# Mutational analysis of a minibinder against gelsolin

The target was gelsolin, cytoplasmic-like isoform X1, from Homalodisca vitripennis.

Target sequence: MENSTENSAPAQSSSGDCVIEEDPQQLEEDVKKVYKKNMTASTAPPVDPAFRVVSKTASAFLIWRIENLKVVPVPKDQYGFFYEGDSYIIYAASEYGKYIGPGMKSQEVKGRLEMHIHFWLGSATSQDESAIAAYKSVELDDYLSGSPVQHREVQGRESARFLAYFKNGIR

Starting minibinder sequence: MFSEDQFFQIFVKFVKNIFRIFNAEDRFKIFAAFANGDYAEIIEILMKYKDEFSEEQLKILKKLKRVAKKIEKEEKKQ

Co-folded model of the target and the binder:
Amino acid sequence: MENSTENSAPAQSSSGDCVIEEDPQQLEEDVKKVYKKNMTASTAPPVDPAFRVVSKTASAFLIWRIENLKVVPVPKDQYGFFYEGDSYIIYAASEYGKYIGPGMKSQEVKGRLEMHIHFWLGSATSQDESAIAAYKSVELDDYLSGSPVQHREVQGRESARFLAYFKNGIR
Amino acid sequence: MFSEDQFFQIFVKFVKNIFRIFNAEDRFKIFAAFANGDYAEIIEILMKYKDEFSEEQLKILKKLKRVAKKIEKEEKKQ
Repeated sequence: MENSTENSAPAQSSSGDCVIEEDPQQLEEDVKKVYKKNMTASTAPPVDPAFRVVSKTASAFLIWRIENLKVVPVPKDQYGFFYEGDSYIIYAASEYGKYIGPGMKSQEVKGRLEMHIHFWLGSATSQDESAIAAYKSVELDDYLSGSPVQHREVQGRESARFLAYFKNGIR
Repeated sequence: MFSEDQFFQIFVKFVKNIFRIFNAEDRFKIFAAFANGDYAEIIEILMKYKDEFSEEQLKILKKLKRVAKKIEKEEKKQ
């Protein structure tokens, strides 16, 4: 009567190297608890002057390049061009479901902004530049009260979200 | 189970929470290692400061160490 074989053996984990697996959501919650517990009334470090144009209440799409160990705005007509010898920081904030990418106009938003910070690492960037890009991305995150999601983008292995910002591709 | 992007988010928040305990040289080394995806290097630096951590923080660091090793194994596969 039954026409199927009964061999449904969901191997949860094999006995071996993969005995213990951490739950991503639980680990994230554990870290958030420690993070909130350590929130004290301390003065945040000064934010890099290049980030002062960033508004907590306005949509934006902004790109900076690390030049001589400094955060320097990329001219708007150069958005989408990424040199393999450099490191970049990209801030992308919009209302959920709204367009985000080059040519976007900054607007005040009454609702919640969906904020993303990407630091993009060219294949030939220096260790100093890449370290500064990562560090300054955290500094910008702190300036925004930890609201953004941070993303590491490596040349040739960029996330789908990052690539989607650039409808004509990146170069 | 962990994507690298998801793990990066979690790990960065942990490091950010204790960022003030690190000396300047180690701060740059940590972020250079983040940029390279070298989580083993980051953990090695964090272990230098383990006496500054609470028991809860040490428990979390141990979990992060396990996940980091798994992610690095998967990235080094051909």

All structures and changes in binding described here were computed, and none was measured.

## The target strand around R152 and the neighbouring helices

The first candidate carried the binder mutations V12L, R20N, A35Y and V67R, which were predicted to render it far less potent than the starting design. Originally, V12 lay against target V138, R20 hydrogen-bonded to target S42, and V67 touched target E22. A35 rested on target S130 and made a backbone hydrogen bond to target R152. The mutant could not be placed reliably on the target, so the cause remained unclear, although tyrosine may have been too large for the alanine's site.

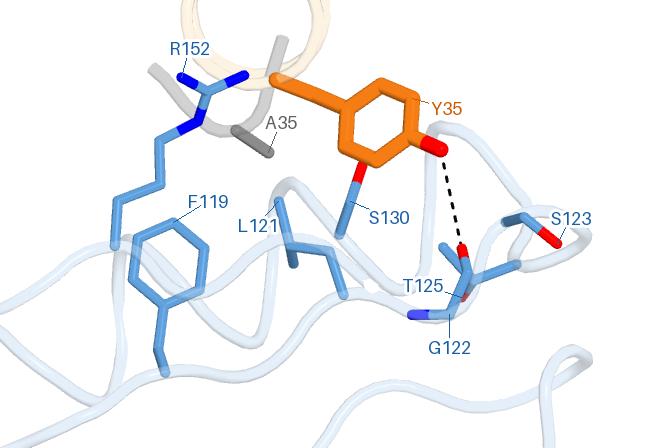
A35Y near target L121, S130 and R152, with the old side chain in gray, the new one in orange and target residues in blue. The close-ups each come from a single predicted structure, whose polar contacts are dashed; a bond that most other predictions lack is treated as absent in the text.

G37D, in a binder loop, presumably left predicted binding on par with the current lead, still the starting design. Glycine had only grazed target R152, whereas aspartate formed a salt bridge with it, and binder Y39 added a hydrogen bond. However, binder E4 and A35 lost their bonds to the same arginine, which suggested an exchange of partners without net gain. The mutation was not kept.

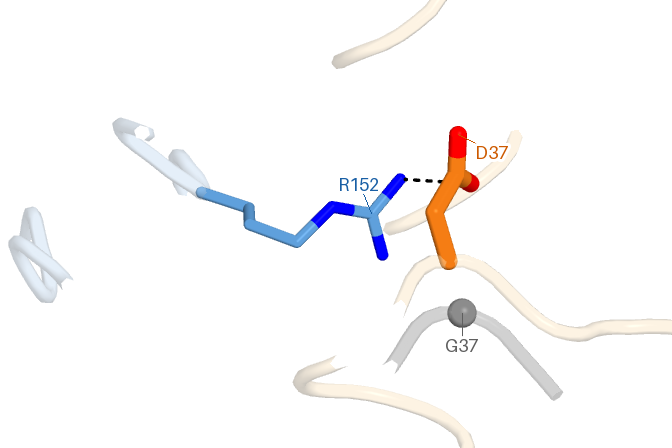
G37D beside target R152.

Together, Q6I, N17A, F31Y and E56L were computed to be affinity-reducing. Isoleucine 6 loosened the contact with target P24, tyrosine 31 lost target A131, and leucine 56 traded a salt bridge to target K37 for packing against target D30 and V34. Alanine 17 stayed against target V34 and Y35. Binder D5 also lost its hydrogen bond to target H151, and no single mutation could be blamed.

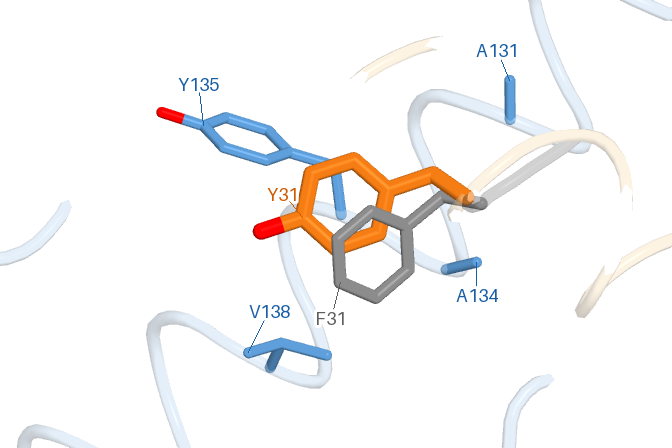
F31Y with target A131, A134, Y135 and V138.

I10V with F34L was predicted to leave the binder about as potent as the current lead and was not adopted. In helix 1, the shorter valine still reached target E28 and V31 but no longer L27. In helix 2, leucine 34 only brushed target F119 and R152, without the former backbone hydrogen bond to R152. Smaller hydrophobic residues thus seemed tolerable at this pair of positions.

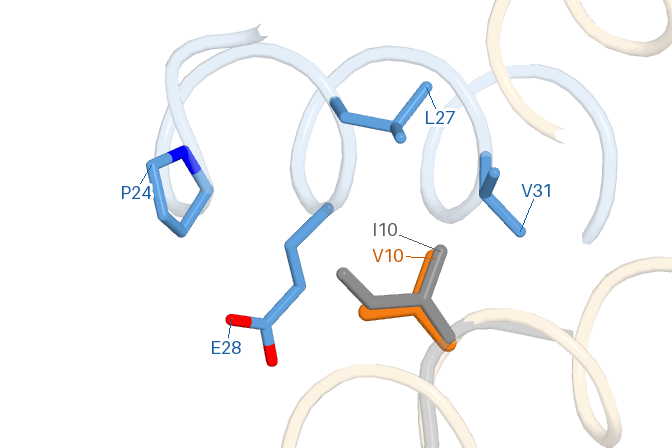
I10V with target P24, L27, E28 and V31.

In modelled binding, R20P with A35R made the candidate greatly inferior to the current lead. No dependable bound structure emerged to show what became of the hydrogen bonds to target S42 and R152. Proline could have distorted helix 1, while arginine 35 could have crowded target S130 or repelled target R152. Like the first candidate, this one altered both positions, so their effects could not be separated.

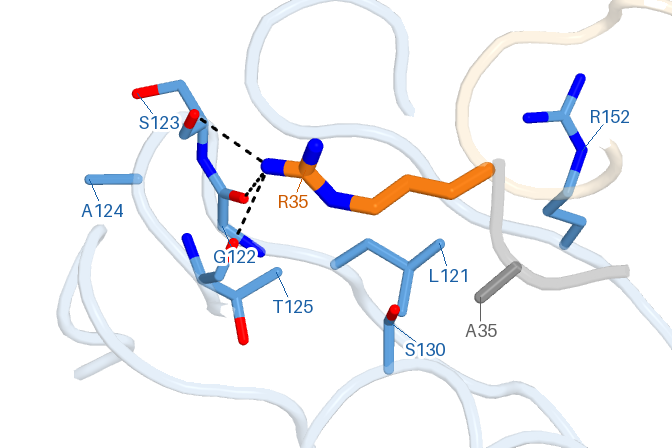
A35R among target L121, T125, S130 and R152.

Q9N, in helix 1, was classed as affinity-enhancing by the prediction and became the current lead. Asparagine preserved glutamine's packing on target Q150 and its hydrogen bond to that residue's backbone, but gave up target V149. Elsewhere, binder K13 reached target V31, and binder K16 lost its salt bridge to target D141. A shorter amide may have made the same hydrogen bond while sacrificing less conformational freedom.

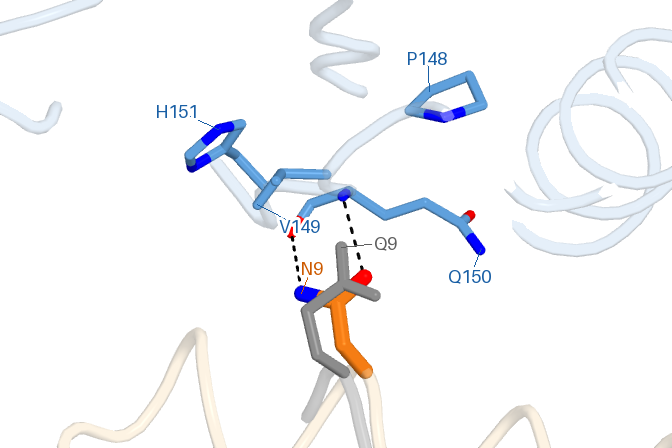
Q9N beside target P148, V149, Q150 and H151.

## The target helices around A131 and L27

F28M with E56D was expected to render the binder less potent than the current lead, which now carried N9. The ring of binder F28 in helix 2 had covered target Q127, D128 and A131, whereas methionine touched only target I132. In helix 4, the shorter acid at position 56 left target V34 and scarcely reached target K37. Either loss of packing could have accounted for the decline.

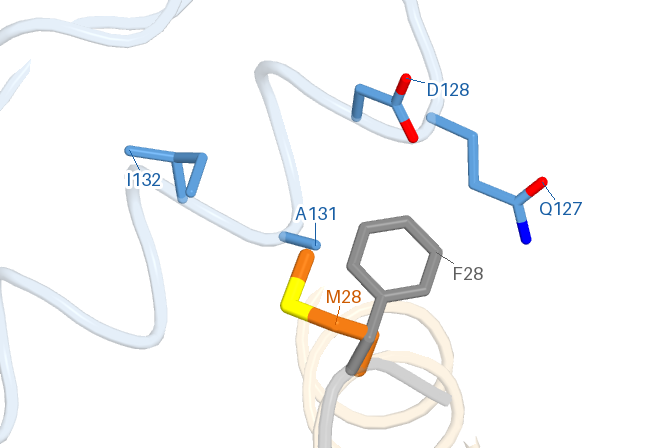
F28M with target Q127, D128, A131 and I132.

G37W with L64F presumably made the binder far inferior to the current lead in predicted binding. Both larger residues added contact: tryptophan lay against target R152, and phenylalanine against target L27 and V31, where leucine had only skimmed L27. Binder N36, however, lost its backbone hydrogen bond to target R152. The added bulk may have strained the loop or crowded helix 4, outweighing the new packing.

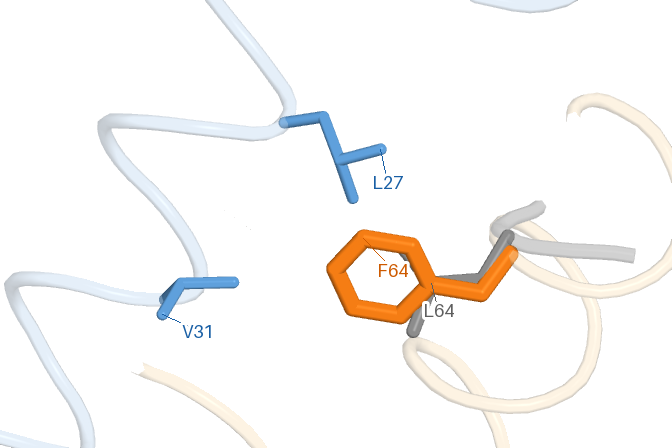
L64F beside target L27 and V31.

K63H, in helix 4, was predicted to be affinity-neutral and was not retained. Histidine kept the contact with target L27 but lost lysine's packing on target E22 and its salt bridge to target D30. That ion pair apparently contributed little, as is common where water competes for the charges. The contact between binder K13 and target V31 also disappeared without evident cost.

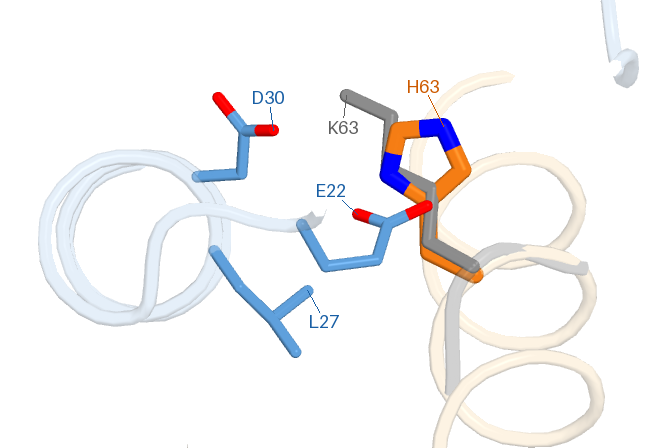
K63H with target E22, L27 and D30.

F2Y with G37H was modelled as rendering the binder much less potent than the current lead. Tyrosine 2 remained against target P24 and L27 but replaced packing on target E22 and D23 with a hydrogen bond to the E22 backbone. Histidine 37 hydrogen-bonded to target R152, while binder N36 again lost its backbone bond to that arginine. The recurrence suggested that rings fitted poorly at position 37, although neither ring was tested alone.

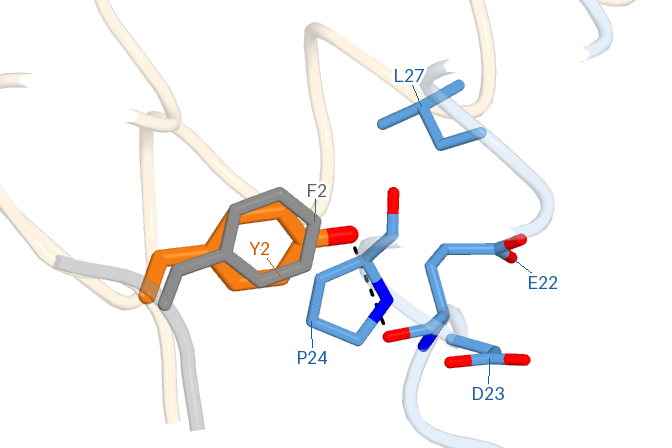
F2Y with target E22, D23, P24 and L27.

## The target surface around V138 and Y35

The combination of F2Y, N9D, F31Y and V67I made the binder inferior to the current lead in computed binding. Tyrosine 31 kept its contacts with target A134, Y135 and V138, but positions 2 and 67 lost steady contact around target E22. Aspartate 9 no longer bonded to target Q150 and lay near the like charge of target D141. The binder shifted, and its F8 left target F119 and Q150. Charge repulsion was a plausible cause, though not an isolated one.

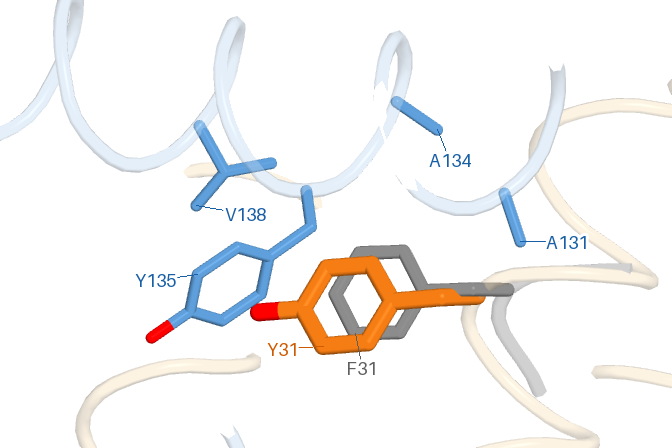
F31Y near target A131, A134, Y135 and V138, with the old binder laid onto the new pose.

The prediction for V12Y, A35V, E56R and K63V together was affinity-reducing. Tyrosine 12 added hydrogen bonds to the backbone of target A134 and V138, and valine 35 reached target L121 while keeping alanine's contacts. Conversely, arginine 56 hardly engaged target V34, valine 63 lost target E22 and D30, and binder N17 lost its hydrogen bond to target N38. The new contacts evidently did not compensate, but the source of the loss was unresolved.

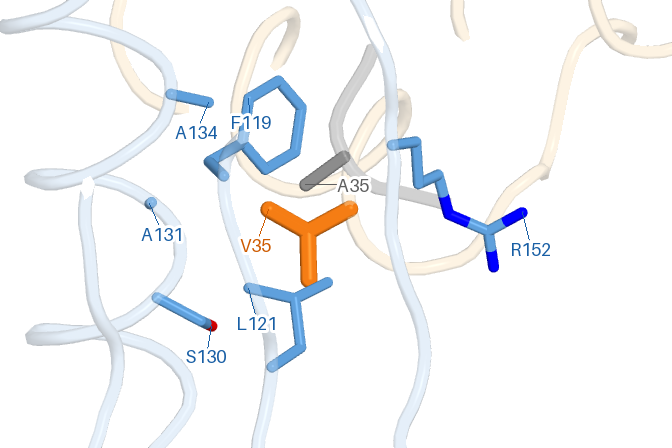
A35V among target F119, L121, S130, A134 and R152.

N17A alone was predicted to leave the binder about as potent as the current lead, which stayed unchanged. Alanine still rested on target V34 and Y35, and a backbone hydrogen bond to target N38 stood in for asparagine's. The amide therefore seemed dispensable, perhaps because alanine's strong helical propensity offset its loss.

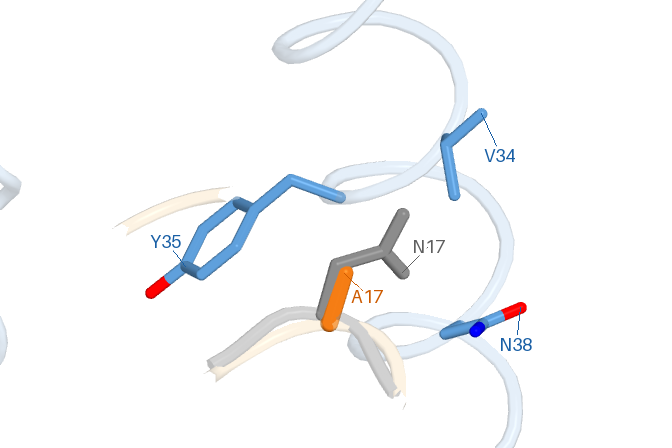
N17A with target V34, Y35 and N38.

D5N, F14Y, N17A and N36D together presumably made the binder superior in predicted binding, and all four were carried into the current lead. Asparagine 5 kept its interactions with target H151 and added a hydrogen bond to the backbone of target Q150. Tyrosine 14 stayed on target V31, alanine 17 behaved as before, and aspartate 36 retained the backbone bond to target R152. The added hydrogen bond, or a negative charge near that arginine, may have helped, but neither was tested separately.

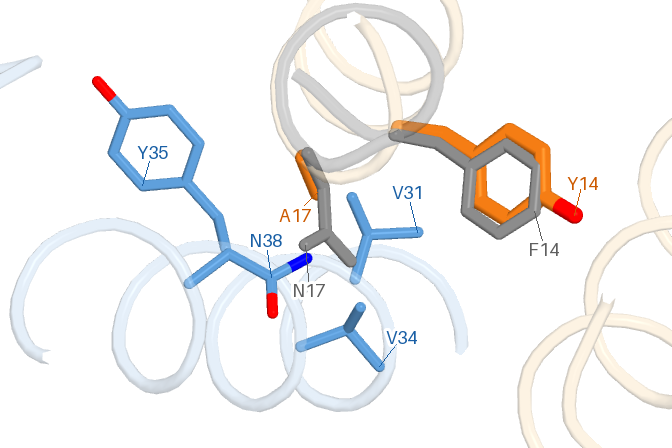
N17A and F14Y with target V31, V34, Y35 and N38.

## The target helix at D141 and D142

K16M with F34M was computed to be affinity-enhancing, and the pair joined the current lead. In helix 1, lysine 16 had lain against target Y35 and V138 and formed salt bridges with target D141 and D142; methionine packed against all of these without a charge. Methionine 34 made only glancing contacts with target F119, A134, V138 and R152. Binder F8 gained packing on target R152 and binder V12 on target Q150, while binder N5 lost its bond to the Q150 backbone.

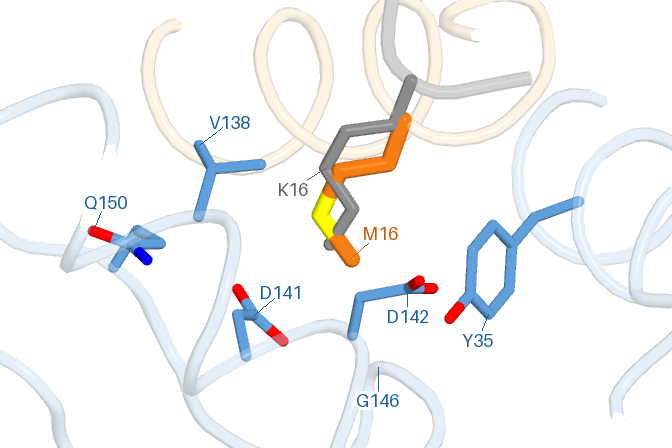
K16M among target Y35, V138, D141 and D142.

The reversion M16K, with M34 left in place, was predicted to render the binder far less potent than the current lead. The salt bridges from position 16 to target D141 and D142 returned, but binder K13 lost its own bridge to D141, and binder F8 and V12 came away from target Q150. This single mutation isolated the value of methionine 16. Lysine may have paid too much to shed water beside target Y35 and V138, or may have competed with binder K13 for the same acid.

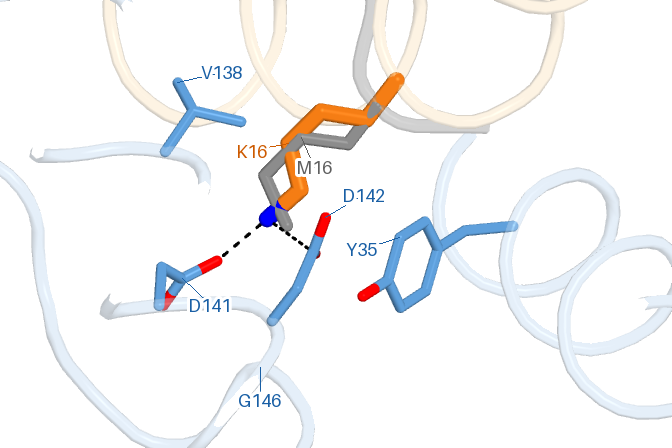
M16K among target Y35, V138, D141 and D142.

## The complete interface

The best design carried D5N, Q9N, F14Y, K16M, N17A, F34M and N36D. It was predicted to bind far better than the starting design, and its interface was modelled with confidence.

Final sequence: MFSENQFFNIFVKYVMAIFRIFNAEDRFKIFAAMADGDYAEIIEILMKYKDEFSEEQLKILKKLKRVAKKIEKEEKKQ

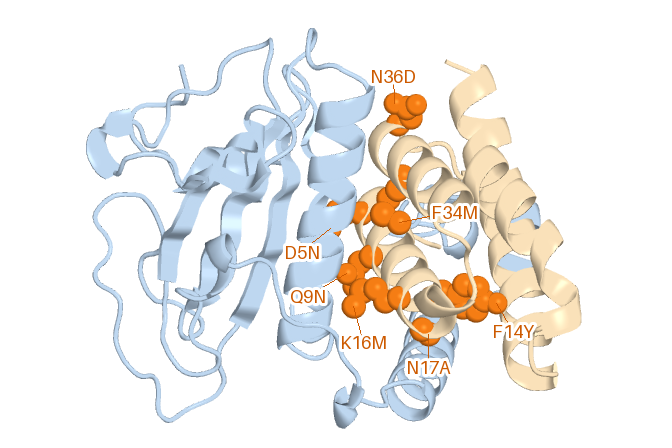
The final complex, with the target in pale blue, the binder in pale orange and the side chains that differ from the start as orange spheres.

The predictions most clearly favored two features of binder helix 1, each isolated by a single mutation. One was methionine over lysine at position 16, against target Y35 and V138, despite the adjacent acids. The other was a short, neutral amide at position 9, bonded to the backbone of target Q150. Binder N5, Y14, A17 and D36 were favored only as a group.

Hydrophobic residues carried much of the remaining interface: binder F2, I10, I60 and L64 along the target helix bearing L27 and V31, binder F8 on target F119 and Q150 to R152, and binder F19, F28 and F31 along target A131 to V138. Near target R152, the favored designs kept small residues at binder positions 35 and 37 and a backbone hydrogen bond from position 36. The salt bridge from binder K63 appeared optional.

On the weaker evidence of combined mutations, the predictions disfavored large residues at binder position 35 alongside replacement of R20, rings at 37 or 64, an acid at 9, tyrosine at 2 or 31, and replacement of F28 or E56. Overall, they favored well-fitted nonpolar packing and preserved hydrogen bonds to the target strand over the mere addition of bulk or salt bridges.